Side-chain swaps in a minibinder against a bacterial HxlR-type protein

The target is a bacterial HTH hxlR-type domain-containing protein, with the sequence: MVLDHKLVFTADEVYCPVRATLALLGQKWVPHIIYELIGGKRRFNELATVVGGCNSRTLRDRLRALEELEIVSRRIVETMPPWVEYELTSRGRELAQALSGLEAWGRRYMMPPA

The starting design is a minibinder of 71 residues: DDMEIEAEQMGDNIVVHVILPDIFVELLLVKGEIWIYILVMDPNITLSDKDKSDLSQIAIEALKEFIEENQ

In silico complex, binder last:
Amino acid sequence: MVLDHKLVFTADEVYCPVRATLALLGQKWVPHIIYELIGGKRRFNELATVVGGCNSRTLRDRLRALEELEIVSRRIVETMPPWVEYELTSRGRELAQALSGLEAWGRRYMMPPA
Amino acid sequence: DDMEIEAEQMGDNIVVHVILPDIFVELLLVKGEIWIYILVMDPNITLSDKDKSDLSQIAIEALKEFIEENQ
Repeated sequence: MVLDHKLVFTADEVYCPVRATLALLGQKWVPHIIYELIGGKRRFNELATVVGGCNSRTLRDRLRALEELEIVSRRIVETMPPWVEYELTSRGRELAQALSGLEAWGRRYMMPPA
Repeated sequence: DDMEIEAEQMGDNIVVHVILPDIFVELLLVKGEIWIYILVMDPNITLSDKDKSDLSQIAIEALKEFIEENQ
């Protein structure tokens, strides 16, 4: 498993996969990006629009981190004109499935009162 | 700190990104042709024709350097 250097624990800590996962999901925009890719492929500008409030450097950093972890893949679509699309890998879809449990929990317990 | 430039080989194609906080430039080399997309993510920013030309040239120079380094 390849970890993004920005997510690497300090030299004083023992590596823990659960902590690494939580650190990833705790990065601003990461869960939202994964969520927005569940429905299919998106271009960078489409992700920027649906995530909202995320500048281009931050969005690129998050996508690169997810790409390095093989959660997201990037490909050039050779249409005319060509463009780049981002989509979840099979590993990314497994993570999205794990996150669906959080969605179910939120719908049960984090709804405003009726 | 304000500008990051990345170039990568993707199969037969090359992608170059020029990244500023509110501007994303994507250059694609596909089948020998160059395509450049400029995304401005702040609606209060308007790029002049000179700005677009300068950003495009930065991406093109990065493409040239990438090709030279990977020959």

The target's site combines a basic patch (Arg57, Arg60, Arg64 and Arg74), a neighbouring surface formed by Phe44, Asn45, Ala48, Asn55 and Ser56, and a largely nonpolar stretch of strand and loop from Ile76 to Val84. The binder meets it with four strands and their adjoining loops. All structures described here, and all gains, losses and neutral effects, are computed rather than measured. Each mutant is made from, and compared with, the best design so far, called the working design.

The complex with the binder bearing Asn13Tyr and Val15Met is likely looser than with the starting design. Both original residues, on the second strand, rest against the target's Ile76, and Asn13 hydrogen-bonds to its Glu78. The mutant cannot be placed reliably, so crowding by the larger side chains is only a possibility.

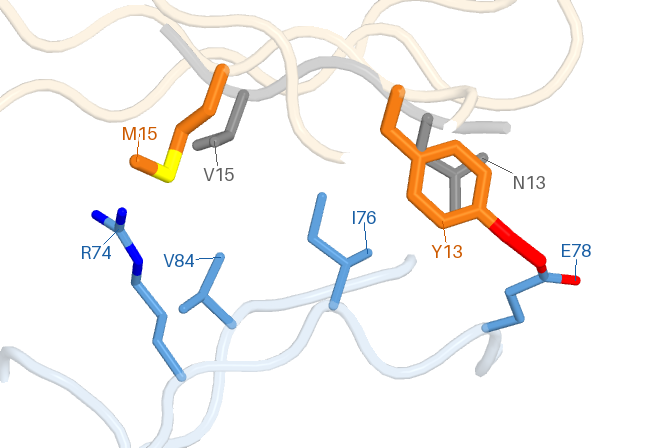
Asn13Tyr and Val15Met, with old side chains in gray, new ones in orange, and the target's Arg74, Ile76, Glu78 and Val84 in blue. In every panel, a dashed line is a polar contact in that particular model; the text follows the consensus of the predictions, so the two can differ.

The predicted interaction between the target and the Ile19Thr and Leu39Ala mutant is essentially unaffected, and the swaps are not kept. Thr19 stays against the target's Arg57 while trading Arg60 for Ser56. On the fourth strand, Ala39 only grazes the target's Asn45, where leucine covered both it and Phe44. New contacts, including a hydrogen bond from binder His17 to target Arg74, may compensate.

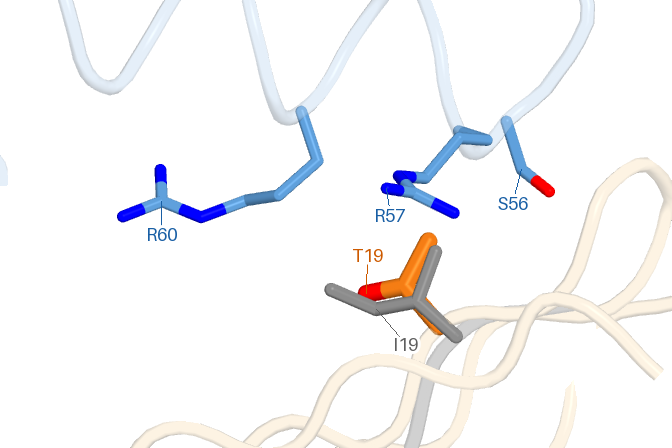
Ile19Thr beside the target's Ser56, Arg57 and Arg60.

In predicted binding, the mutant with Glu4Ala, Phe24Tyr and Lys31Ile is severely impaired. It removes a salt bridge to the target's Arg57 and adds a hydroxyl to the third-strand ring that lies against target Phe44, whereas Lys31 had little contact to lose. No dependable model of the complex shows which change matters.

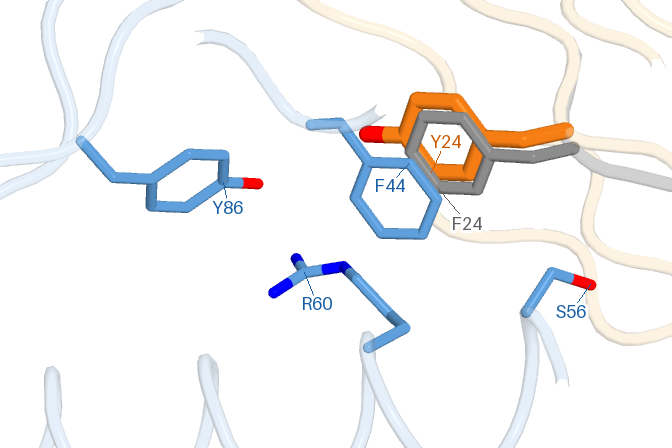
Phe24Tyr among the target's Phe44, Ser56, Arg60 and Tyr86.

Asp22Ala, Ile23Met and Phe24Tyr together likely disfavor complex formation strongly. Binder Asp22 only brushes the target, and Ile23 bonds to target Ser56 through its backbone, which methionine could also offer. Suspicion therefore falls on the recurring tyrosine, although it is not isolated and the mutant's placement is uncertain.

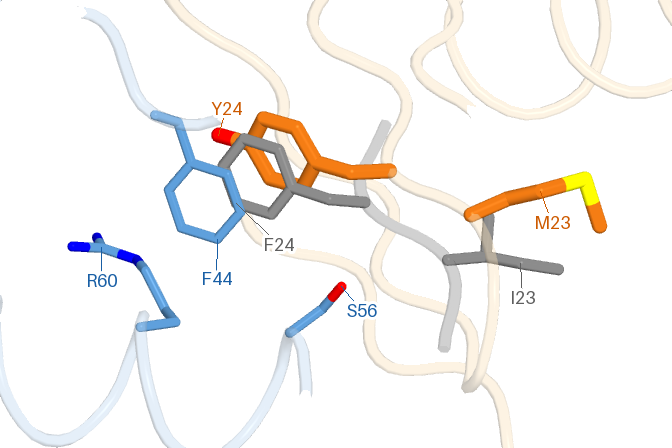
Phe24Tyr and Ile23Met near the target's Phe44, Ser56 and Arg60.

Met10Val and Ile23Gln, when placed in the working design, shift predicted binding unfavorably. Met10 reaches from the first strand across the target's Arg74, Arg75 and Ile76. A short, branched valine may not span that surface, though no trustworthy structure confirms this.

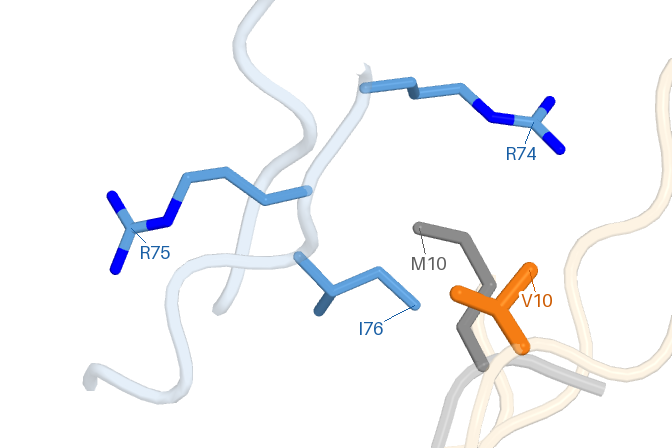
Met10Val opposite the target's Arg74, Arg75 and Ile76.

With Glu6Asp and Phe24Lys, the complex is likely far looser than with the working design. Glu6 forms salt bridges to the target's Arg60 and Arg64, and aspartate has less reach. Lysine replaces the ring against target Phe44 with a positive charge near an already basic patch. Either could hurt, and the mutant's position remains unresolved.

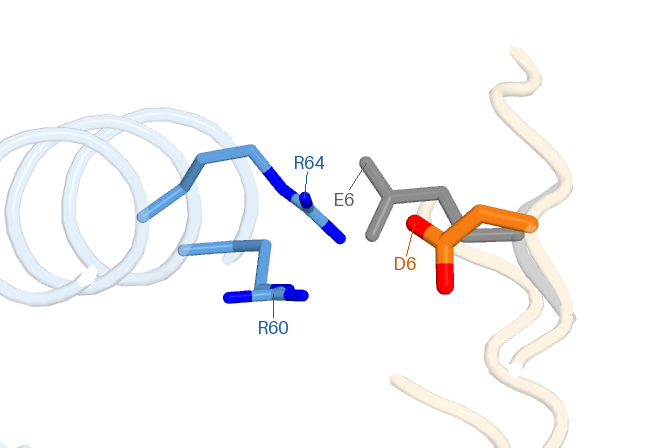
Glu6Asp, laid onto the earlier design's pose, with the target's Arg60 and Arg64.

The modelled interaction suffers in the mutant with His17Tyr, Phe24Asn and Glu33Phe. In the working design, His17 only skims the target's Arg74 and Tyr86, and Glu33 has no consistent partner. Losing the aromatic contact with target Phe44 is thus the simplest reading, a tentative one because no reliable arrangement emerges.

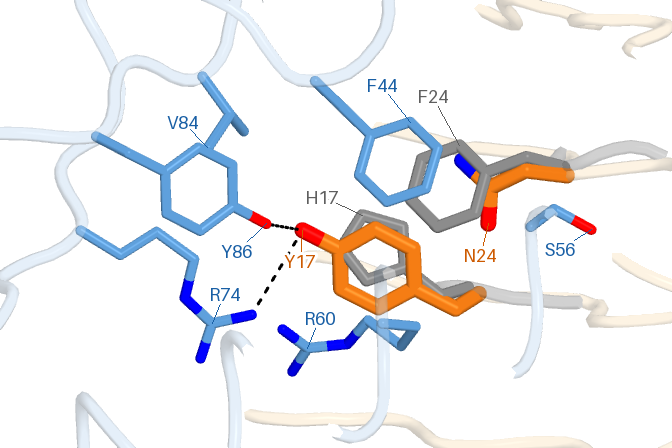
His17Tyr and Phe24Asn with the target's Phe44, Arg60, Arg74 and Tyr86.

Predicted binding of the Trp35Tyr and Leu39Asp mutant is improved, and it becomes the working design. Both swaps lie on the fourth strand. Tyr35 covers the target's Met80, Pro81 and Pro82 as tryptophan did, consistent with the way aromatic rings stack on prolines. Asp39 gives up target Phe44 but hydrogen-bonds to Asn45, pairing a polar group with an amide. Elsewhere, binder Lys31 gains a salt bridge to target Glu78 and binder Tyr37 meets target Trp83, while some contacts with the target's Asn55 to Arg57 lapse. Neither swap can be credited alone.

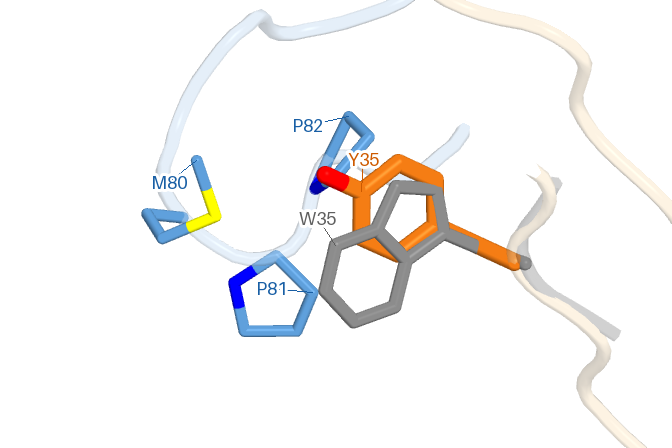
Trp35Tyr against the target's Met80, Pro81 and Pro82.

Glu4Pro with Tyr35Arg likely disfavors complex formation by a wide margin. Proline removes salt bridges to the target's Arg57 and Arg60 and generally disturbs strands, while arginine takes the aromatic ring away from the target's proline loop. Both explanations are inferences, since the mutant finds no convincing placement.

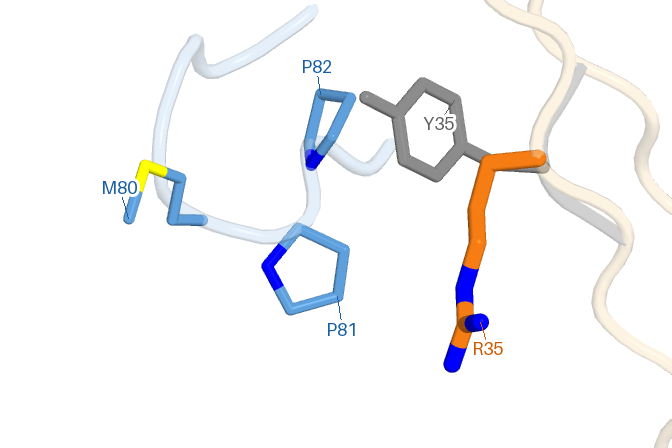
Tyr35Arg beside the target's Met80, Pro81 and Pro82.

Introducing Met10Ser, Pro21Tyr and Met41Thr shifts computed binding sharply for the worse. Ser10 retains only a faint touch on target Ile76, and Tyr21 loses proline's backbone hydrogen bond with target Ser56. In the loop after the fourth strand, Thr41 reaches the target's Ala48 but no longer Phe44 or Asn45. The interface thins in several places at once.

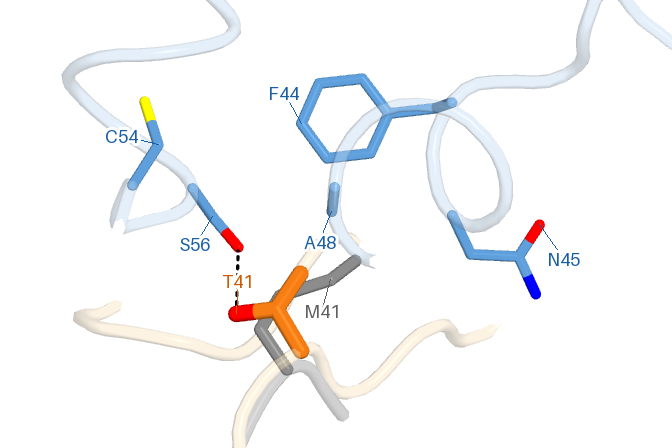
Met41Thr with the target's Phe44, Asn45, Ala48, Cys54 and Ser56.

The binder bearing Leu28Tyr and Lys31Arg likely forms a much looser complex. Leu28, on the third strand, nestles among the target's Ile76, Pro82, Trp83 and Val84, where a larger, hydroxyl-tipped ring may not fit. Arginine could in principle preserve the salt bridge to target Glu78, but the model is too uncertain to tell.

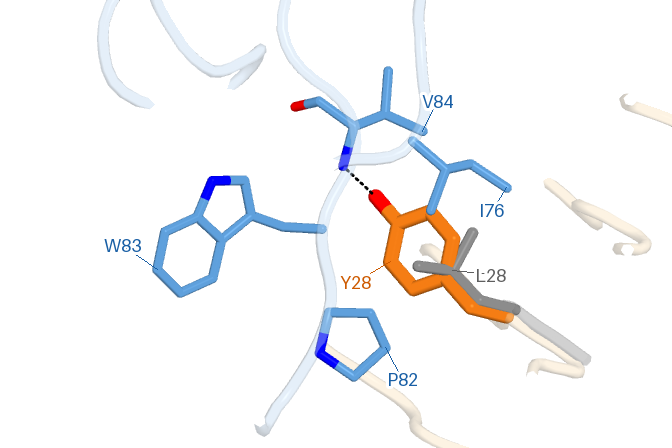
Leu28Tyr among the target's Ile76, Pro82, Trp83 and Val84.

The predicted interaction benefits from Glu8Ala, Leu20Ser and Met41Phe, and all three are carried forward. Phe41 keeps methionine's contacts with the target's Phe44, Asn45 and Ala48 and extends to Ser56, suggesting that a broad ring suits this surface. Ser20 makes a backbone-to-backbone hydrogen bond with target Arg57, which leucine hardly touched. Ala8 surrenders a salt bridge to target Arg74, which now hydrogen-bonds to binder His17, and binder Glu4 moves from the target's Arg57 and Arg60 to Arg64. The gain belongs to the combination.

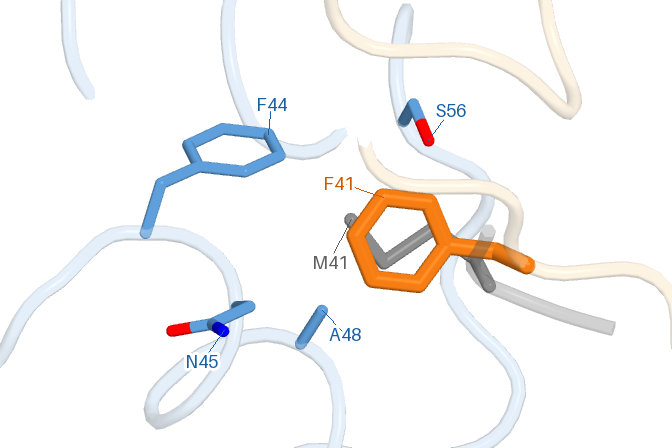
Met41Phe against the target's Phe44, Asn45, Ala48 and Ser56.

In computed binding, the Glu6Asp and Tyr35Val mutant is impaired. Asp6 preserves the salt bridges to the target's Arg60 and Arg64 but no longer lies along Arg60. Val35 holds the target's Pro81 and Pro82 but misses Met80. Both shorter side chains appear to sacrifice close packing.

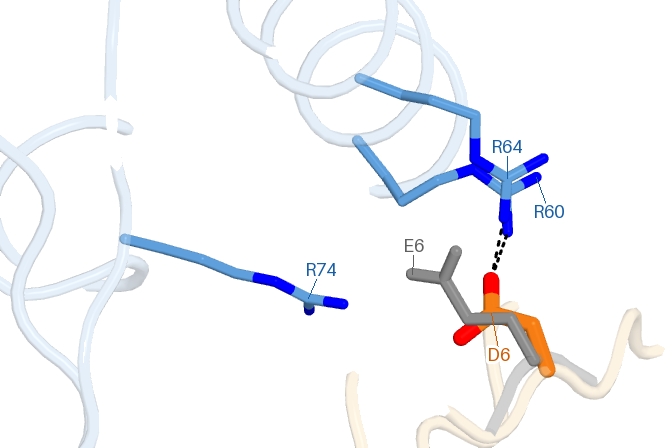
Glu6Asp near the target's Arg60, Arg64 and Arg74.

His17Asp with Ile19Trp likely works strongly against complex formation. On the second strand, Asp17 replaces a hydrogen bond to target Arg74 with salt bridges to both it and Arg60, while Trp19 keeps the target's Arg57 and Arg60 and exchanges Ser56 for Arg64. These contacts look favorable and do not explain the result.

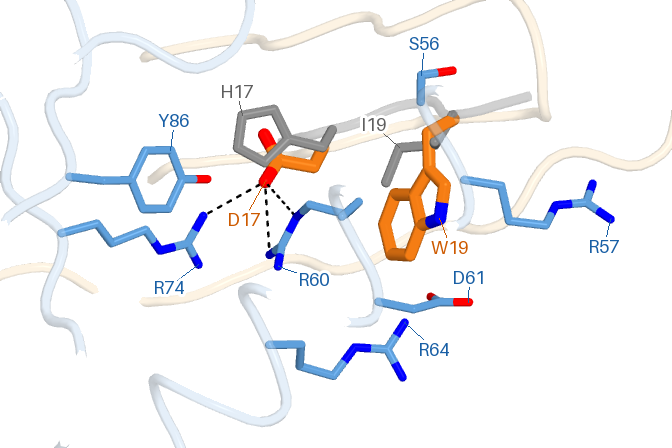
Ile19Trp and His17Asp with the target's Ser56, Arg57, Arg60, Arg64 and Arg74.

Ser20Leu, Tyr35Trp and Phe41Met, which restore three starting residues, shift predicted binding very unfavorably. Leu20 loses the backbone bond to target Arg57, Met41 falls short of target Ser56, and the salt bridge from binder Lys31 to target Glu78 disappears. Trp35 covers the same loop residues as tyrosine. The result supports the retained swaps as a group without separating them.

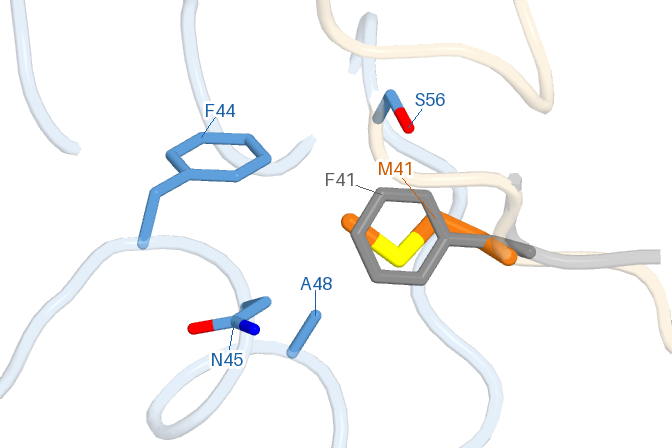
Phe41Met beside the target's Phe44, Asn45, Ala48 and Ser56.

The complex is likely far looser when the binder carries Glu4Lys, Phe24His and Leu28Pro. Lysine puts a positive charge where glutamate paired with target Arg64, and histidine offers the target's Phe44 and Arg60 a smaller, more polar ring. Proline removes leucine's nonpolar bulk and may distort the third strand. Without a credible structure, all remain candidates.

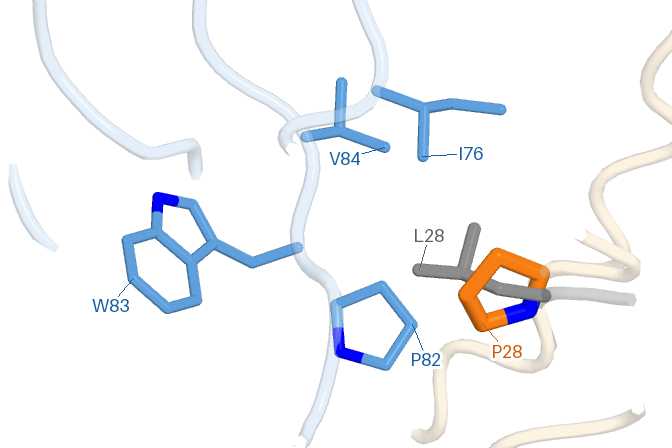
Leu28Pro opposite the target's Ile76, Pro82, Trp83 and Val84.

With Glu4Asp, Ser20Leu and Phe41Asn, the interaction is expected to suffer. Asp4 still finds a target arginine, Arg57 instead of Arg64. However, Leu20 again lacks the backbone bond, Asn41 merely skirts the surface that phenylalanine covered, and binder Pro21 slips off the target's Asn55 and Arg57. The cost plausibly lies around target Ser56.

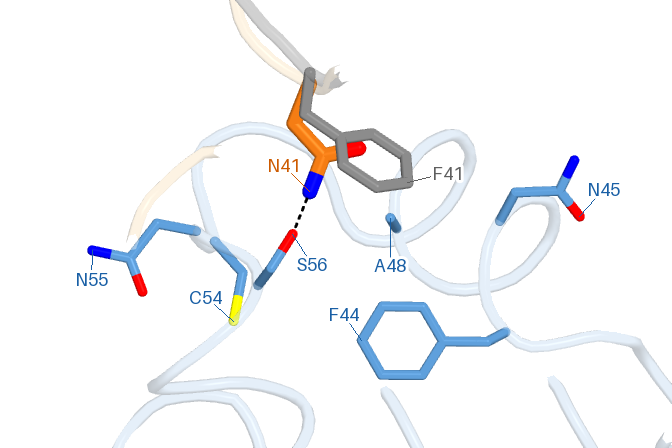
Phe41Asn with the target's Phe44, Asn45, Ala48, Asn55 and Ser56.

Modelled binding of the Pro21Ala and Ile23Glu mutant is greatly impaired. Ala21 keeps the backbone-to-backbone bond with target Ser56 but loses proline's packing against Asn55 and Arg57. Glu23, like isoleucine, scarcely meets the target, and binder Phe24 parts from target Arg60. Proline's rigidity may help organize this loop, though the new charge could also contribute.

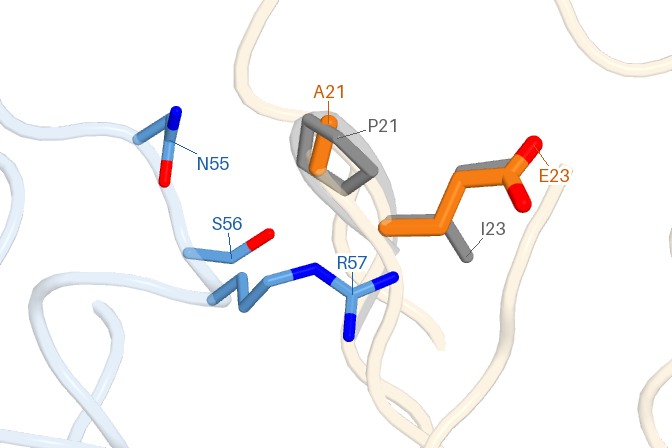
Pro21Ala and Ile23Glu near the target's Asn55, Ser56 and Arg57.

Phe24Tyr with Val30His likely disfavors complex formation heavily. Tyr24 still meets target Phe44 but leaves Arg60, while His30 retains valine's partners, target Glu78 and Pro82. Hydrogen bonds from binder Asn13 and His17 vanish, and binder Glu4 changes arginines. These changes seem modest for so large a loss, although every mutant containing Tyr24 fares similarly.

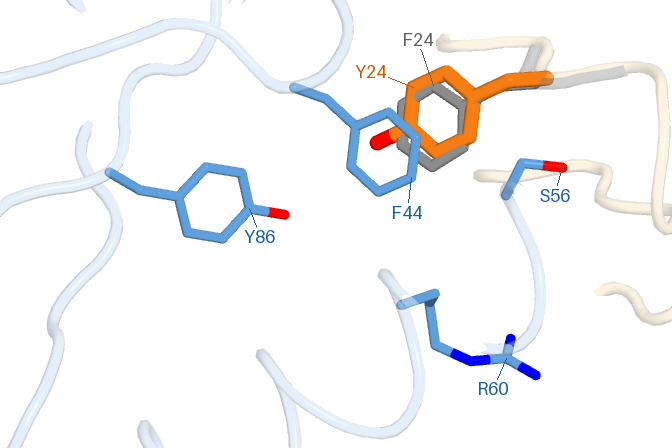
Phe24Tyr beside the target's Phe44, Ser56, Arg60 and Tyr86.

The best design overall carries Glu8Ala, Leu20Ser, Trp35Tyr, Leu39Asp and Met41Phe. It has a confidently modelled interface and is predicted to bind far better than the starting design.

Its sequence is: DDMEIEAAQMGDNIVVHVISPDIFVELLLVKGEIYIYIDVFDPNITLSDKDKSDLSQIAIEALKEFIEENQ

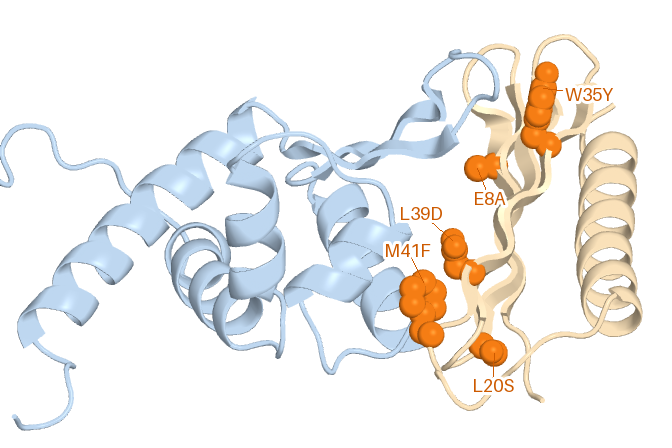
The whole final complex, with the target in pale blue, the binder in pale orange, and side chains that differ from the start as orange spheres.

The predictions favor a binder that combines fitted nonpolar packing with acids facing the target's arginines, although every mutant combines swaps and each positional preference is therefore inferred. Around the target's Phe44, they favor phenylalanine at binder positions 24 and 41, with aspartate acceptable at 39 beside target Asn45. Along the target's Ile76 and proline loop, they favor a long methionine at binder position 10, leucine at 28 and an aromatic ring at 35, tyrosine in the best design. Binder Ser20 and Pro21 supply backbone bonds to the target's Arg57 and Ser56, and glutamates at 4 and 6 answer the basic patch, while the one at 8 can be spared.

The same predictions argue against more polar residues at binder position 24, even tyrosine, against shorter side chains at 6, 10, 35 (below the size of a ring) and 41, and against bulky rings at 19 and 28. They also discourage placing proline within the strands or removing it from position 21. Extra salt bridges alone do not ensure a gain, and the favored designs keep their close packing along with their charge pairs.